Substitutions in a minibinder against pyridoxamine 5'-phosphate oxidase

The target is pyridoxamine 5'-phosphate oxidase from Clostridiaceae.

Target sequence: MTIPEKLLDLLEKEKLCFLSTSHQDQPHVSLMNFTYLPENDLIILTSRANTTKMSYINHNPCVALLFTSLSETKHPPVSCTVYGKAHVTNPNQDDFYRQAHLQRHPGMESFIIGEHIAVVTVQIQHGTIANIQDQVSNWSAEDATSL

Starting binder sequence: HHSDEDEDEALLFAILKSLKRRLEALLAALEASGSDSPNTRNLARAVRAFLRLIDSALNNGDVDEFFREYFN

In silico complex, binder last:
Amino acid sequence: MTIPEKLLDLLEKEKLCFLSTSHQDQPHVSLMNFTYLPENDLIILTSRANTTKMSYINHNPCVALLFTSLSETKHPPVSCTVYGKAHVTNPNQDDFYRQAHLQRHPGMESFIIGEHIAVVTVQIQHGTIANIQDQVSNWSAEDATSL
Amino acid sequence: HHSDEDEDEALLFAILKSLKRRLEALLAALEASGSDSPNTRNLARAVRAFLRLIDSALNNGDVDEFFREYFN
Repeated sequence: MTIPEKLLDLLEKEKLCFLSTSHQDQPHVSLMNFTYLPENDLIILTSRANTTKMSYINHNPCVALLFTSLSETKHPPVSCTVYGKAHVTNPNQDDFYRQAHLQRHPGMESFIIGEHIAVVTVQIQHGTIANIQDQVSNWSAEDATSL
Repeated sequence: HHSDEDEDEALLFAILKSLKRRLEALLAALEASGSDSPNTRNLARAVRAFLRLIDSALNNGDVDEFFREYFN
């Protein structure tokens, strides 16, 4: 996968992203702990099952994730919007994802472990990178020929 | 009022206060940039909207809606 370095830096340094979901032209935005799995180009999220975001994902798996500088302010802010497909995982396959997510976010156990908490994976497909001067570049997950 | 769940509620308030500080810092950096770009305006608008949700949760003392619908 050819994840841009600025996005990779955000995925390594940050703990939170904004999740945008939608259904029937109704958007919803939430703030999510995330865990990046580089081997699969997946983002792990967990969510209470009976929520607006989960209802929207079940009807429309197309989502956007916005990564931005929330943990440090010494650099000019960068934003990366990632578009992908969200999948609610099979409960009998959740343990690996929950443990990886808990390892990344040890203080967030109550948002990760529980029968009322679903695991969602987002397969990264493409995105944009912008800085505060609105300089934008695009990338896609399958653009391997540019090596 | 105190209950056995006061410690869980204290954790949620601590999370809200931490989120507020981080979002305020981001908003300040966006405003200090002097940028009038659409991307900067849209991000700042989203951050302000979340700050309003957090302030409402903190002011009302009822954080359950925020954590059910807008956080994880």

All structures and changes in binding described here come from computation, not experiment.

1. R22Y reduces predicted binding relative to the starting sequence, which remains the working design. In the binder's first helix, Arg22 only grazes the target's Leu16 and Leu70, whereas tyrosine packs against both. A ring beside two leucines looks reasonable, and the contacts do not explain the decline.

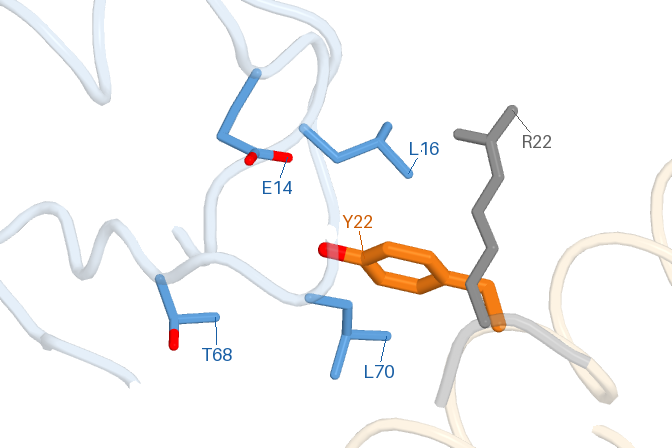
R22Y near target Leu16 and Leu70, with the old side chain gray, the new one orange and target residues blue. The close-ups each come from a single predicted structure, whose polar contacts are dashed; the discussion ignores those that don't recur across predictions.

2. With E69Q, predicted binding is sharply reduced. Glu69, in the binder's third helix, packs against target Thr51 and hydrogen-bonds to both the backbone and side chain of Thr52. Glutamine keeps only a main-chain bond to target His28. Since the two side chains are nearly the same shape, the site probably needs the carboxylate, a stronger hydrogen-bond acceptor than an amide.

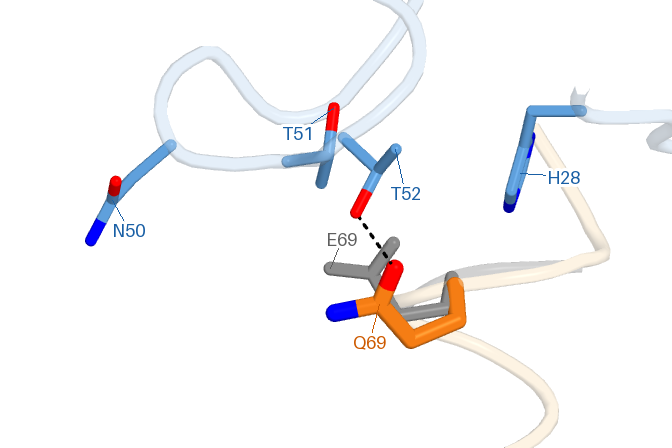
E69Q beside target His28, Thr51 and Thr52.

3. E69L also greatly reduces predicted binding. Leucine cannot hydrogen-bond through its side chain, and the contacts with target Thr51 and Thr52 disappear again. Binder Asn72 gains a backbone bond to target Lys53, but this does not appear to compensate. Glu69 stays.

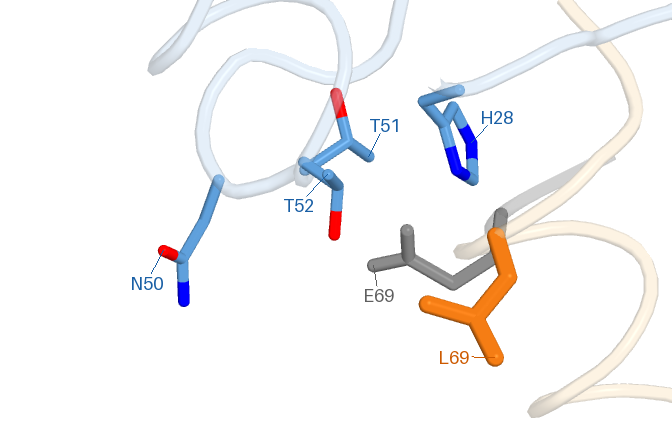
E69L beside target His28, Thr51 and Thr52.

4. Predicted binding is reduced by L30D. Leu30, in the binder's first helix, rests on target Pro77, which aspartate hardly reaches. A short, charged side chain is probably a poor partner for the nonpolar proline ring, so the leucine is kept.

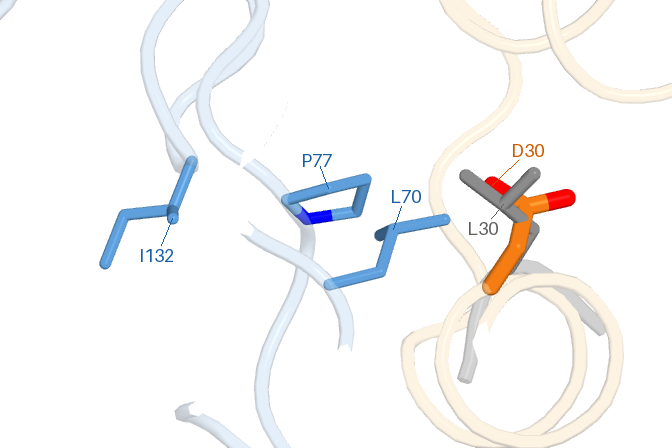
L30D near target Leu70, Pro77 and Ile132.

5. A29R improves predicted binding and enters the working design. From the binder's first helix, Ala29 touches only target Pro77. Arginine keeps that contact, packs along target Glu72 and Thr73, and hydrogen-bonds to the Ser69 side chain and the backbones of Ser69, Glu72 and His75. Its long reach and hydrogen-donating tip seem well suited to this loop's carbonyl oxygens.

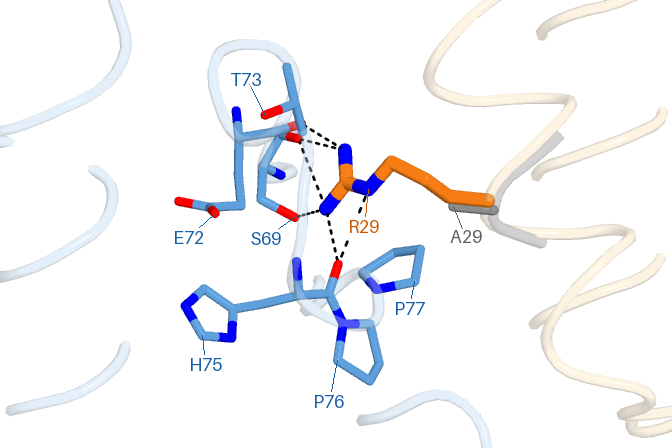
A29R with target Ser69, Glu72, Thr73, His75 and Pro77.

6. Combining L12M and L43Y leaves predicted binding reduced. Binder Leu12 packs on target Phe111, while methionine finds no lasting partner. In the second helix, Leu43 only brushes target Leu66 and Thr68, and tyrosine instead packs against Ser79 and hydrogen-bonds to it. Binder Phe50 also loses target Val29. Either substitution could be responsible, and neither is kept.

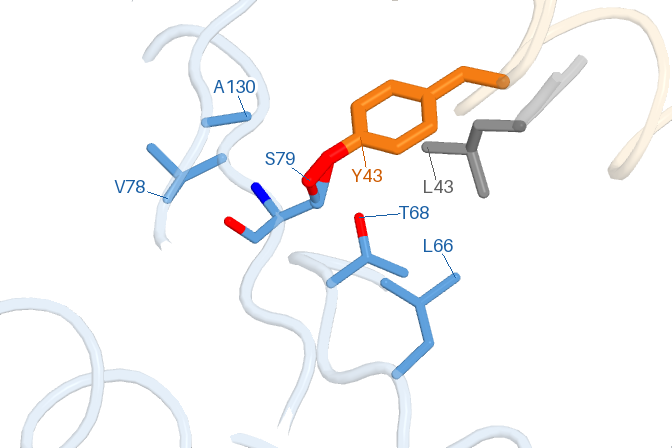
L43Y near target Leu66, Thr68 and Ser79.

7. F71M brings a large reduction in predicted binding. Phe71, in the binder's C-terminal tail, lies against target Leu31, Met108 and Phe111. Methionine holds only Leu31, and the neighboring binder Asn72 rearranges its bonds to target Asn33. A broad, rigid ring seems to span this hydrophobic patch better than a slim, flexible chain.

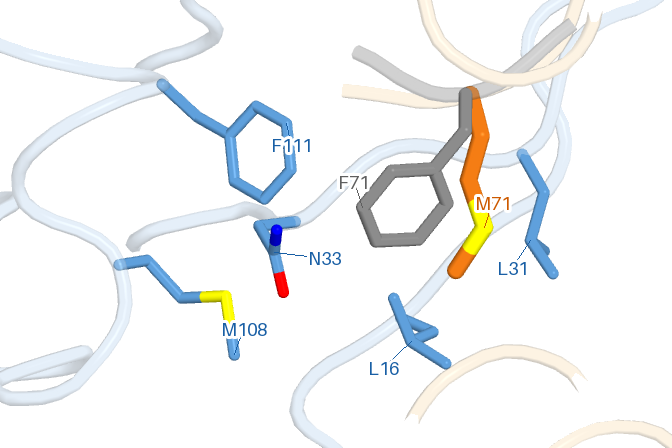
F71M with target Leu31, Asn33, Met108 and Phe111.

8. When R29Q and N72W are made together, predicted binding is strongly reduced. The variant cannot be placed reliably on the target, so its contacts are unknown. It gives up both the arginine that grips the target's loop and the terminal asparagine that bonds to target Leu31 and Asn33. Shorter reach at 29 or excess bulk at 72 could each be the cause.

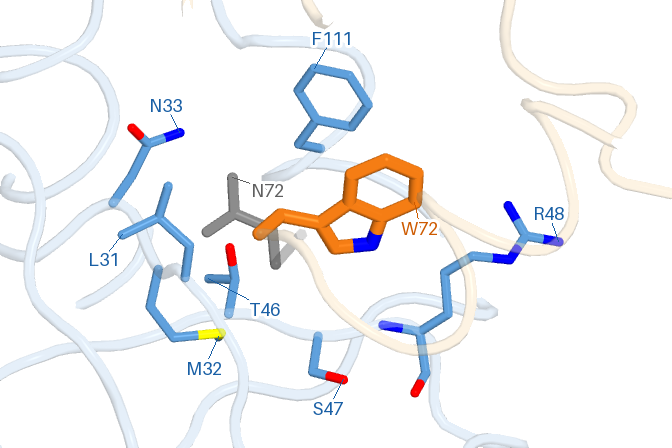
N72W near target Leu31, Met32, Asn33 and Phe111.

9. D4P leaves predicted binding essentially unchanged and is not adopted. Neither residue makes steady contact with the target. Proline often disrupts helices, but is probably tolerated this close to the start of the binder's first one.

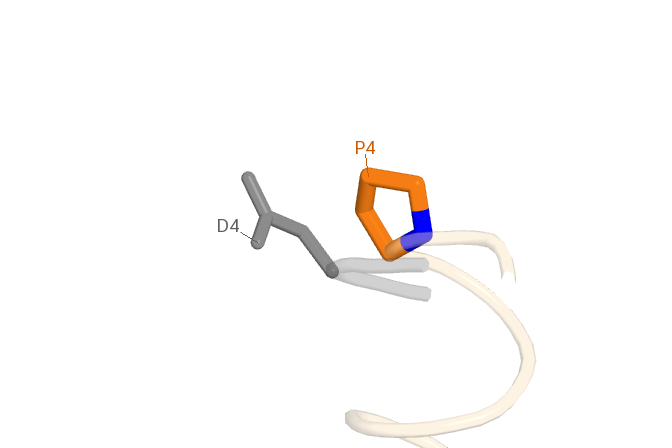
D4P, with no target residue close enough to draw.

10. The pair L11Q and N39M improves predicted binding, and both join the working design. Binder Leu11 has no steady partner, and glutamine just reaches target Gly107. In the second helix, Asn39 packs only on target Ala130, while methionine extends across Pro77, Val78, Ser79, Ala130 and Asn131. That broader packing is a plausible explanation, but the two substitutions are not tested separately.

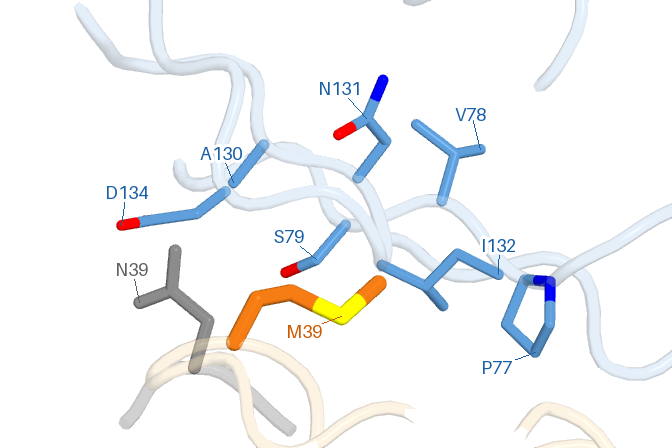
N39M with target Pro77, Val78, Ser79, Ala130 and Asn131.

11. On this updated design, F71M again reduces predicted binding substantially. Methionine keeps target Leu31 and picks up Leu16, but loses Met108 and Phe111. Binder Asn72 also loses a bond to the backbone of target Asn33. The leucine contact appears to be a poor exchange for what the ring covers.

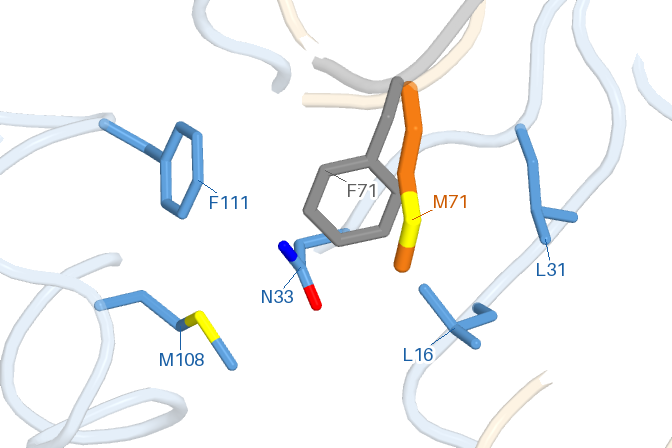
F71M with target Leu16, Leu31, Met108 and Phe111.

12. Predicted binding is about the same with S35Q. Ser35, in the loop after the binder's first helix, packs on target Ile132 and hydrogen-bonds to its backbone. Glutamine retains the packing without the bond, while binder Thr40 takes over from Ser33 against Ile132. The bond seems dispensable, though with no gain the serine stays.

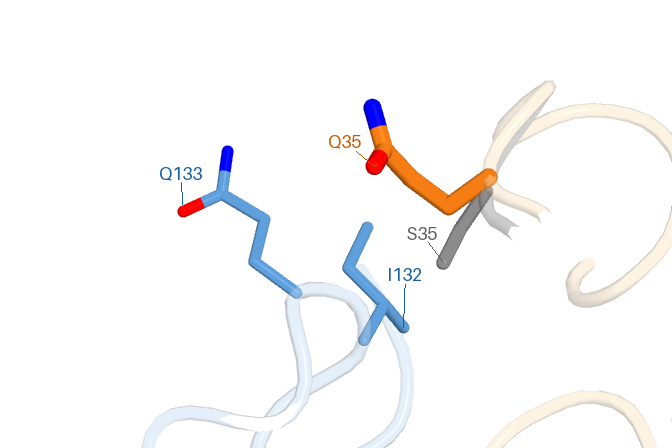
S35Q beside target Ile132 and Gln133.

13. R68Q together with F71M gives much reduced predicted binding. Arg68, in the binder's third helix, bonds to the backbone of target Asn50 but sits near the like-charged Arg48. Glutamine loses that bond and packs on Arg48 without the repulsion. Met71 again trades target Met108 and Phe111 for Leu16. F71M alone causes a comparable drop, so there is no need to blame R68Q.

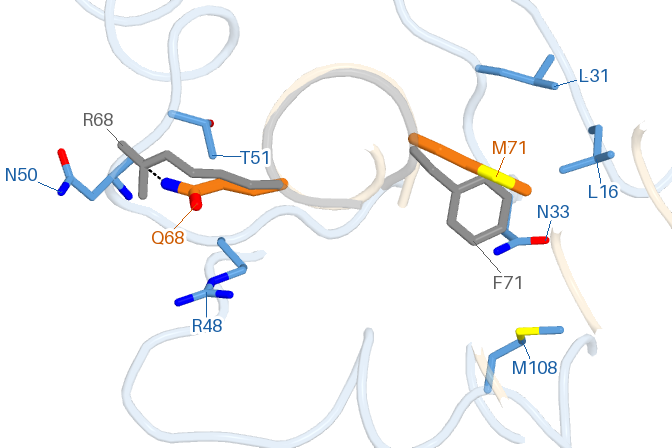
R68Q and F71M near target Leu16, Leu31, Arg48, Asn50 and Met108.

14. With A46L, predicted binding is improved, and the substitution is carried forward. Ala46, in the binder's second helix, makes no steady target contact. Leucine reaches target Phe18, which binder Phe50 already touches, and probably fills a gap at the edge of that hydrophobic cluster. Binder Ser33 loses its contact with target Ile132 along the way.

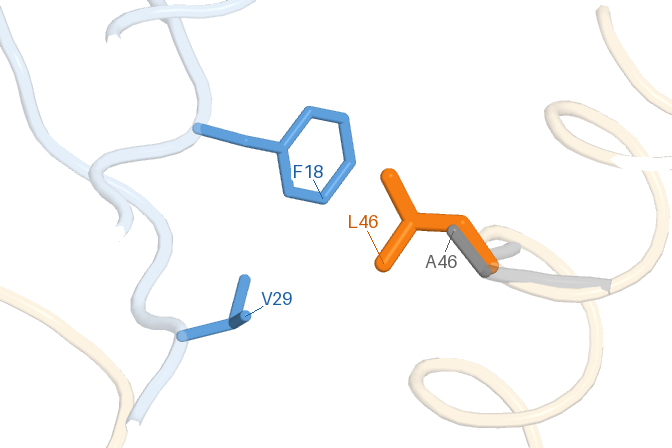
A46L beside target Phe18 and Val29.

15. R68Q alone leaves predicted binding effectively unchanged. In the current working design, binder Arg68 only skims target Thr51 and Lys53. Glutamine packs on Thr51 and forms hydrogen bonds with target Arg48, Asn50 and Lys53. Meanwhile, binder Arg29 loses some of its hold on target Ser69 and Glu72, so gains and losses may cancel. The arginine remains at 68.

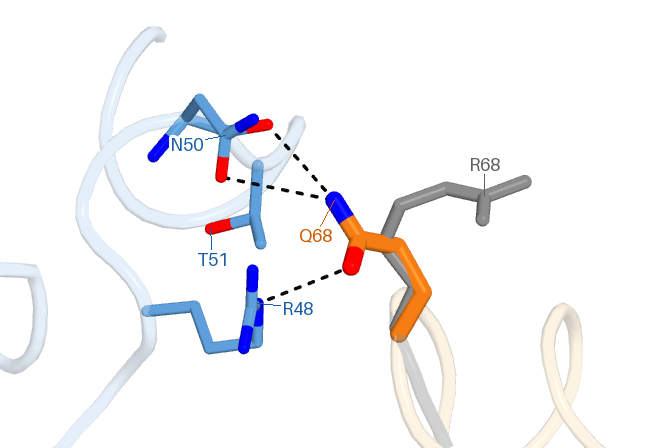
R68Q with target Arg48, Asn50 and Thr51.

16. L12A combined with F71M reduces predicted binding. Both remove packing on target Phe111: binder Ala12 has no steady contact, and Met71 retains only Leu31. A salt bridge appears between binder Asp64 and target Arg48, but binder Asn72 loses contacts with target Asn33. The cost of shortening Leu12 cannot be separated from that of losing the ring.

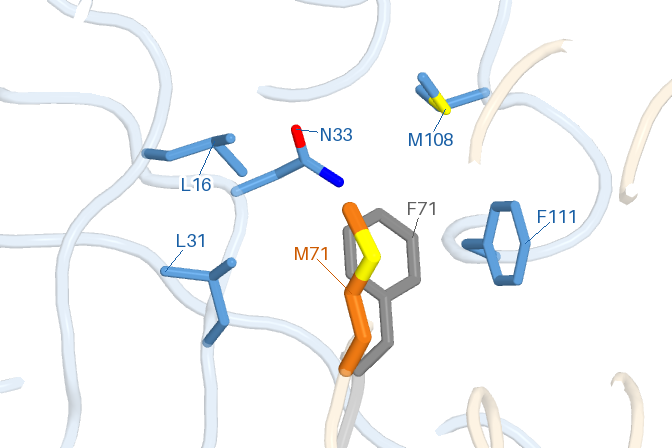
F71M, from the variant that also carries L12A, near target Leu31, Met108 and Phe111.

17. Predicted binding is heavily reduced by L43A with F50K, and no trustworthy arrangement of the complex emerges. In the working design's second helix, Leu43 packs on target Thr68, and Phe50 covers Phe18, Val29, Ser30 and Leu31. A charged lysine on that largely nonpolar surface is likely to be costly, although the smaller side chain at 43 may contribute too.

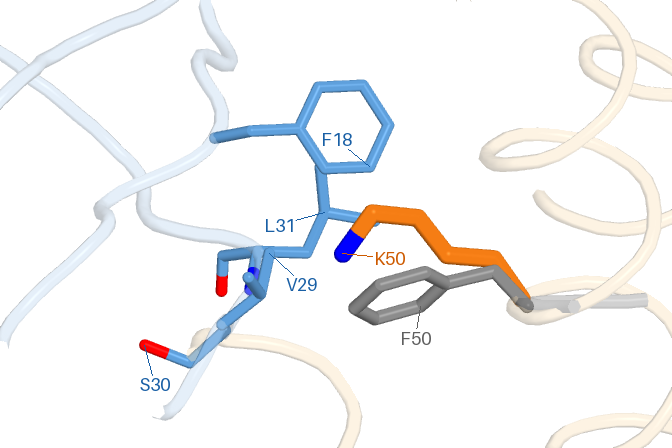
F50K laid onto the earlier design's pose, near target Phe18, Val29, Ser30 and Leu31.

18. F71M by itself, now with Leu46 present, reduces predicted binding, though less steeply than in its earlier solo tests. Methionine once more keeps target Leu31 and loses Met108 and Phe111, while binder Asn72 shifts its contacts around target Met32 and Asn33. The recurring pattern suggests that the ring both covers the patch and positions the binder's tail.

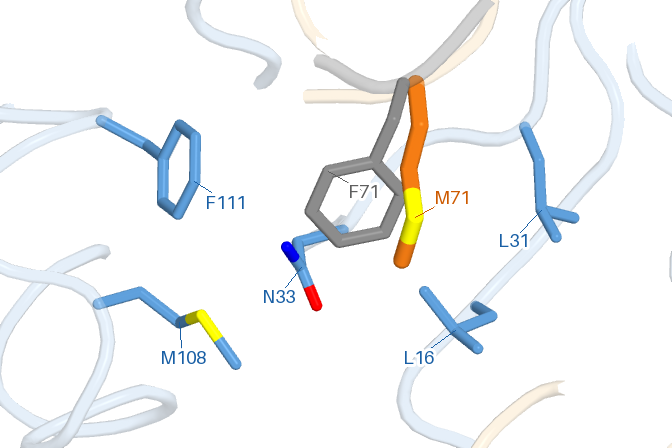
F71M with target Leu31, Asn33, Met108 and Phe111.

19. P38Q makes no clear difference to predicted binding and is not kept. Pro38, at the start of the binder's second helix, packs on target Asp134. The variant replaces this with main-chain hydrogen bonds to Asp134 from binder residues 38 and 39, while Arg29 loses contacts with target Ser69 and Glu72. These changes may roughly balance.

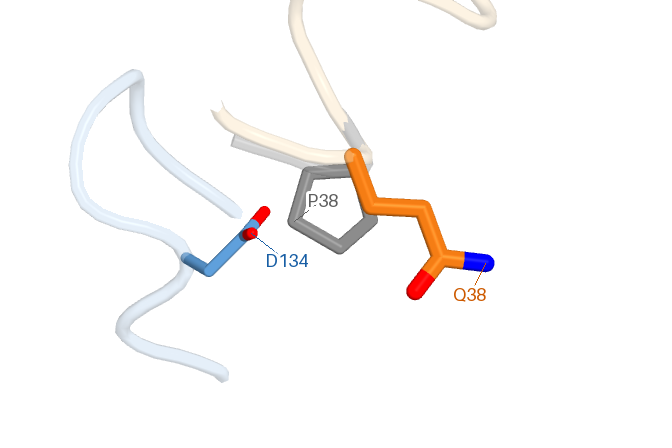
P38Q beside target Asp134.

The best design overall carries L11Q, A29R, N39M and A46L. Its predicted binding is greatly improved over the start, and its interface is modelled with confidence.

Final binder sequence: HHSDEDEDEAQLFAILKSLKRRLEALLARLEASGSDSPMTRNLARLVRAFLRLIDSALNNGDVDEFFREYFN

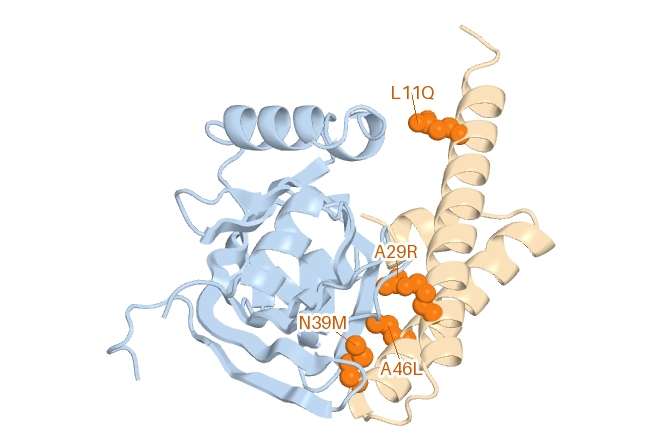
The final complex, with the target pale blue, the binder pale orange and the side chains changed from the start as orange spheres.

For this target, the predictions favor hydrophobic coverage combined with well-placed polar anchors. Binder position 71 does best with phenylalanine across target Leu31, Met108 and Phe111, supported by Leu12, Ile15, Leu19 and Phe67. Binder Phe50 and a leucine at 46 cover target Phe18, and leucine at 30 suits Pro77. Methionine at 39, lying from target Pro77 to Ser79 and over Ala130 and Asn131, is favored in combination with Gln11.

The clearest polar preferences are glutamate at binder position 69, facing target Thr52, and arginine at 29, reaching the target's Ser69 to His75 loop. Binder Asn72 bonds to target Leu31 and Asn33 and looks worth keeping, although it and Phe50 are only changed alongside other residues.

The predictions argue against glutamine or leucine at binder position 69, methionine at 71, aspartate at 30 and tyrosine at 22, and less directly against lysine at 50. Positions 4, 35, 38 and 68 tolerate the substitutions tried. Extra contacts alone are an unreliable guide, since several variants gain them with no improvement in predicted binding.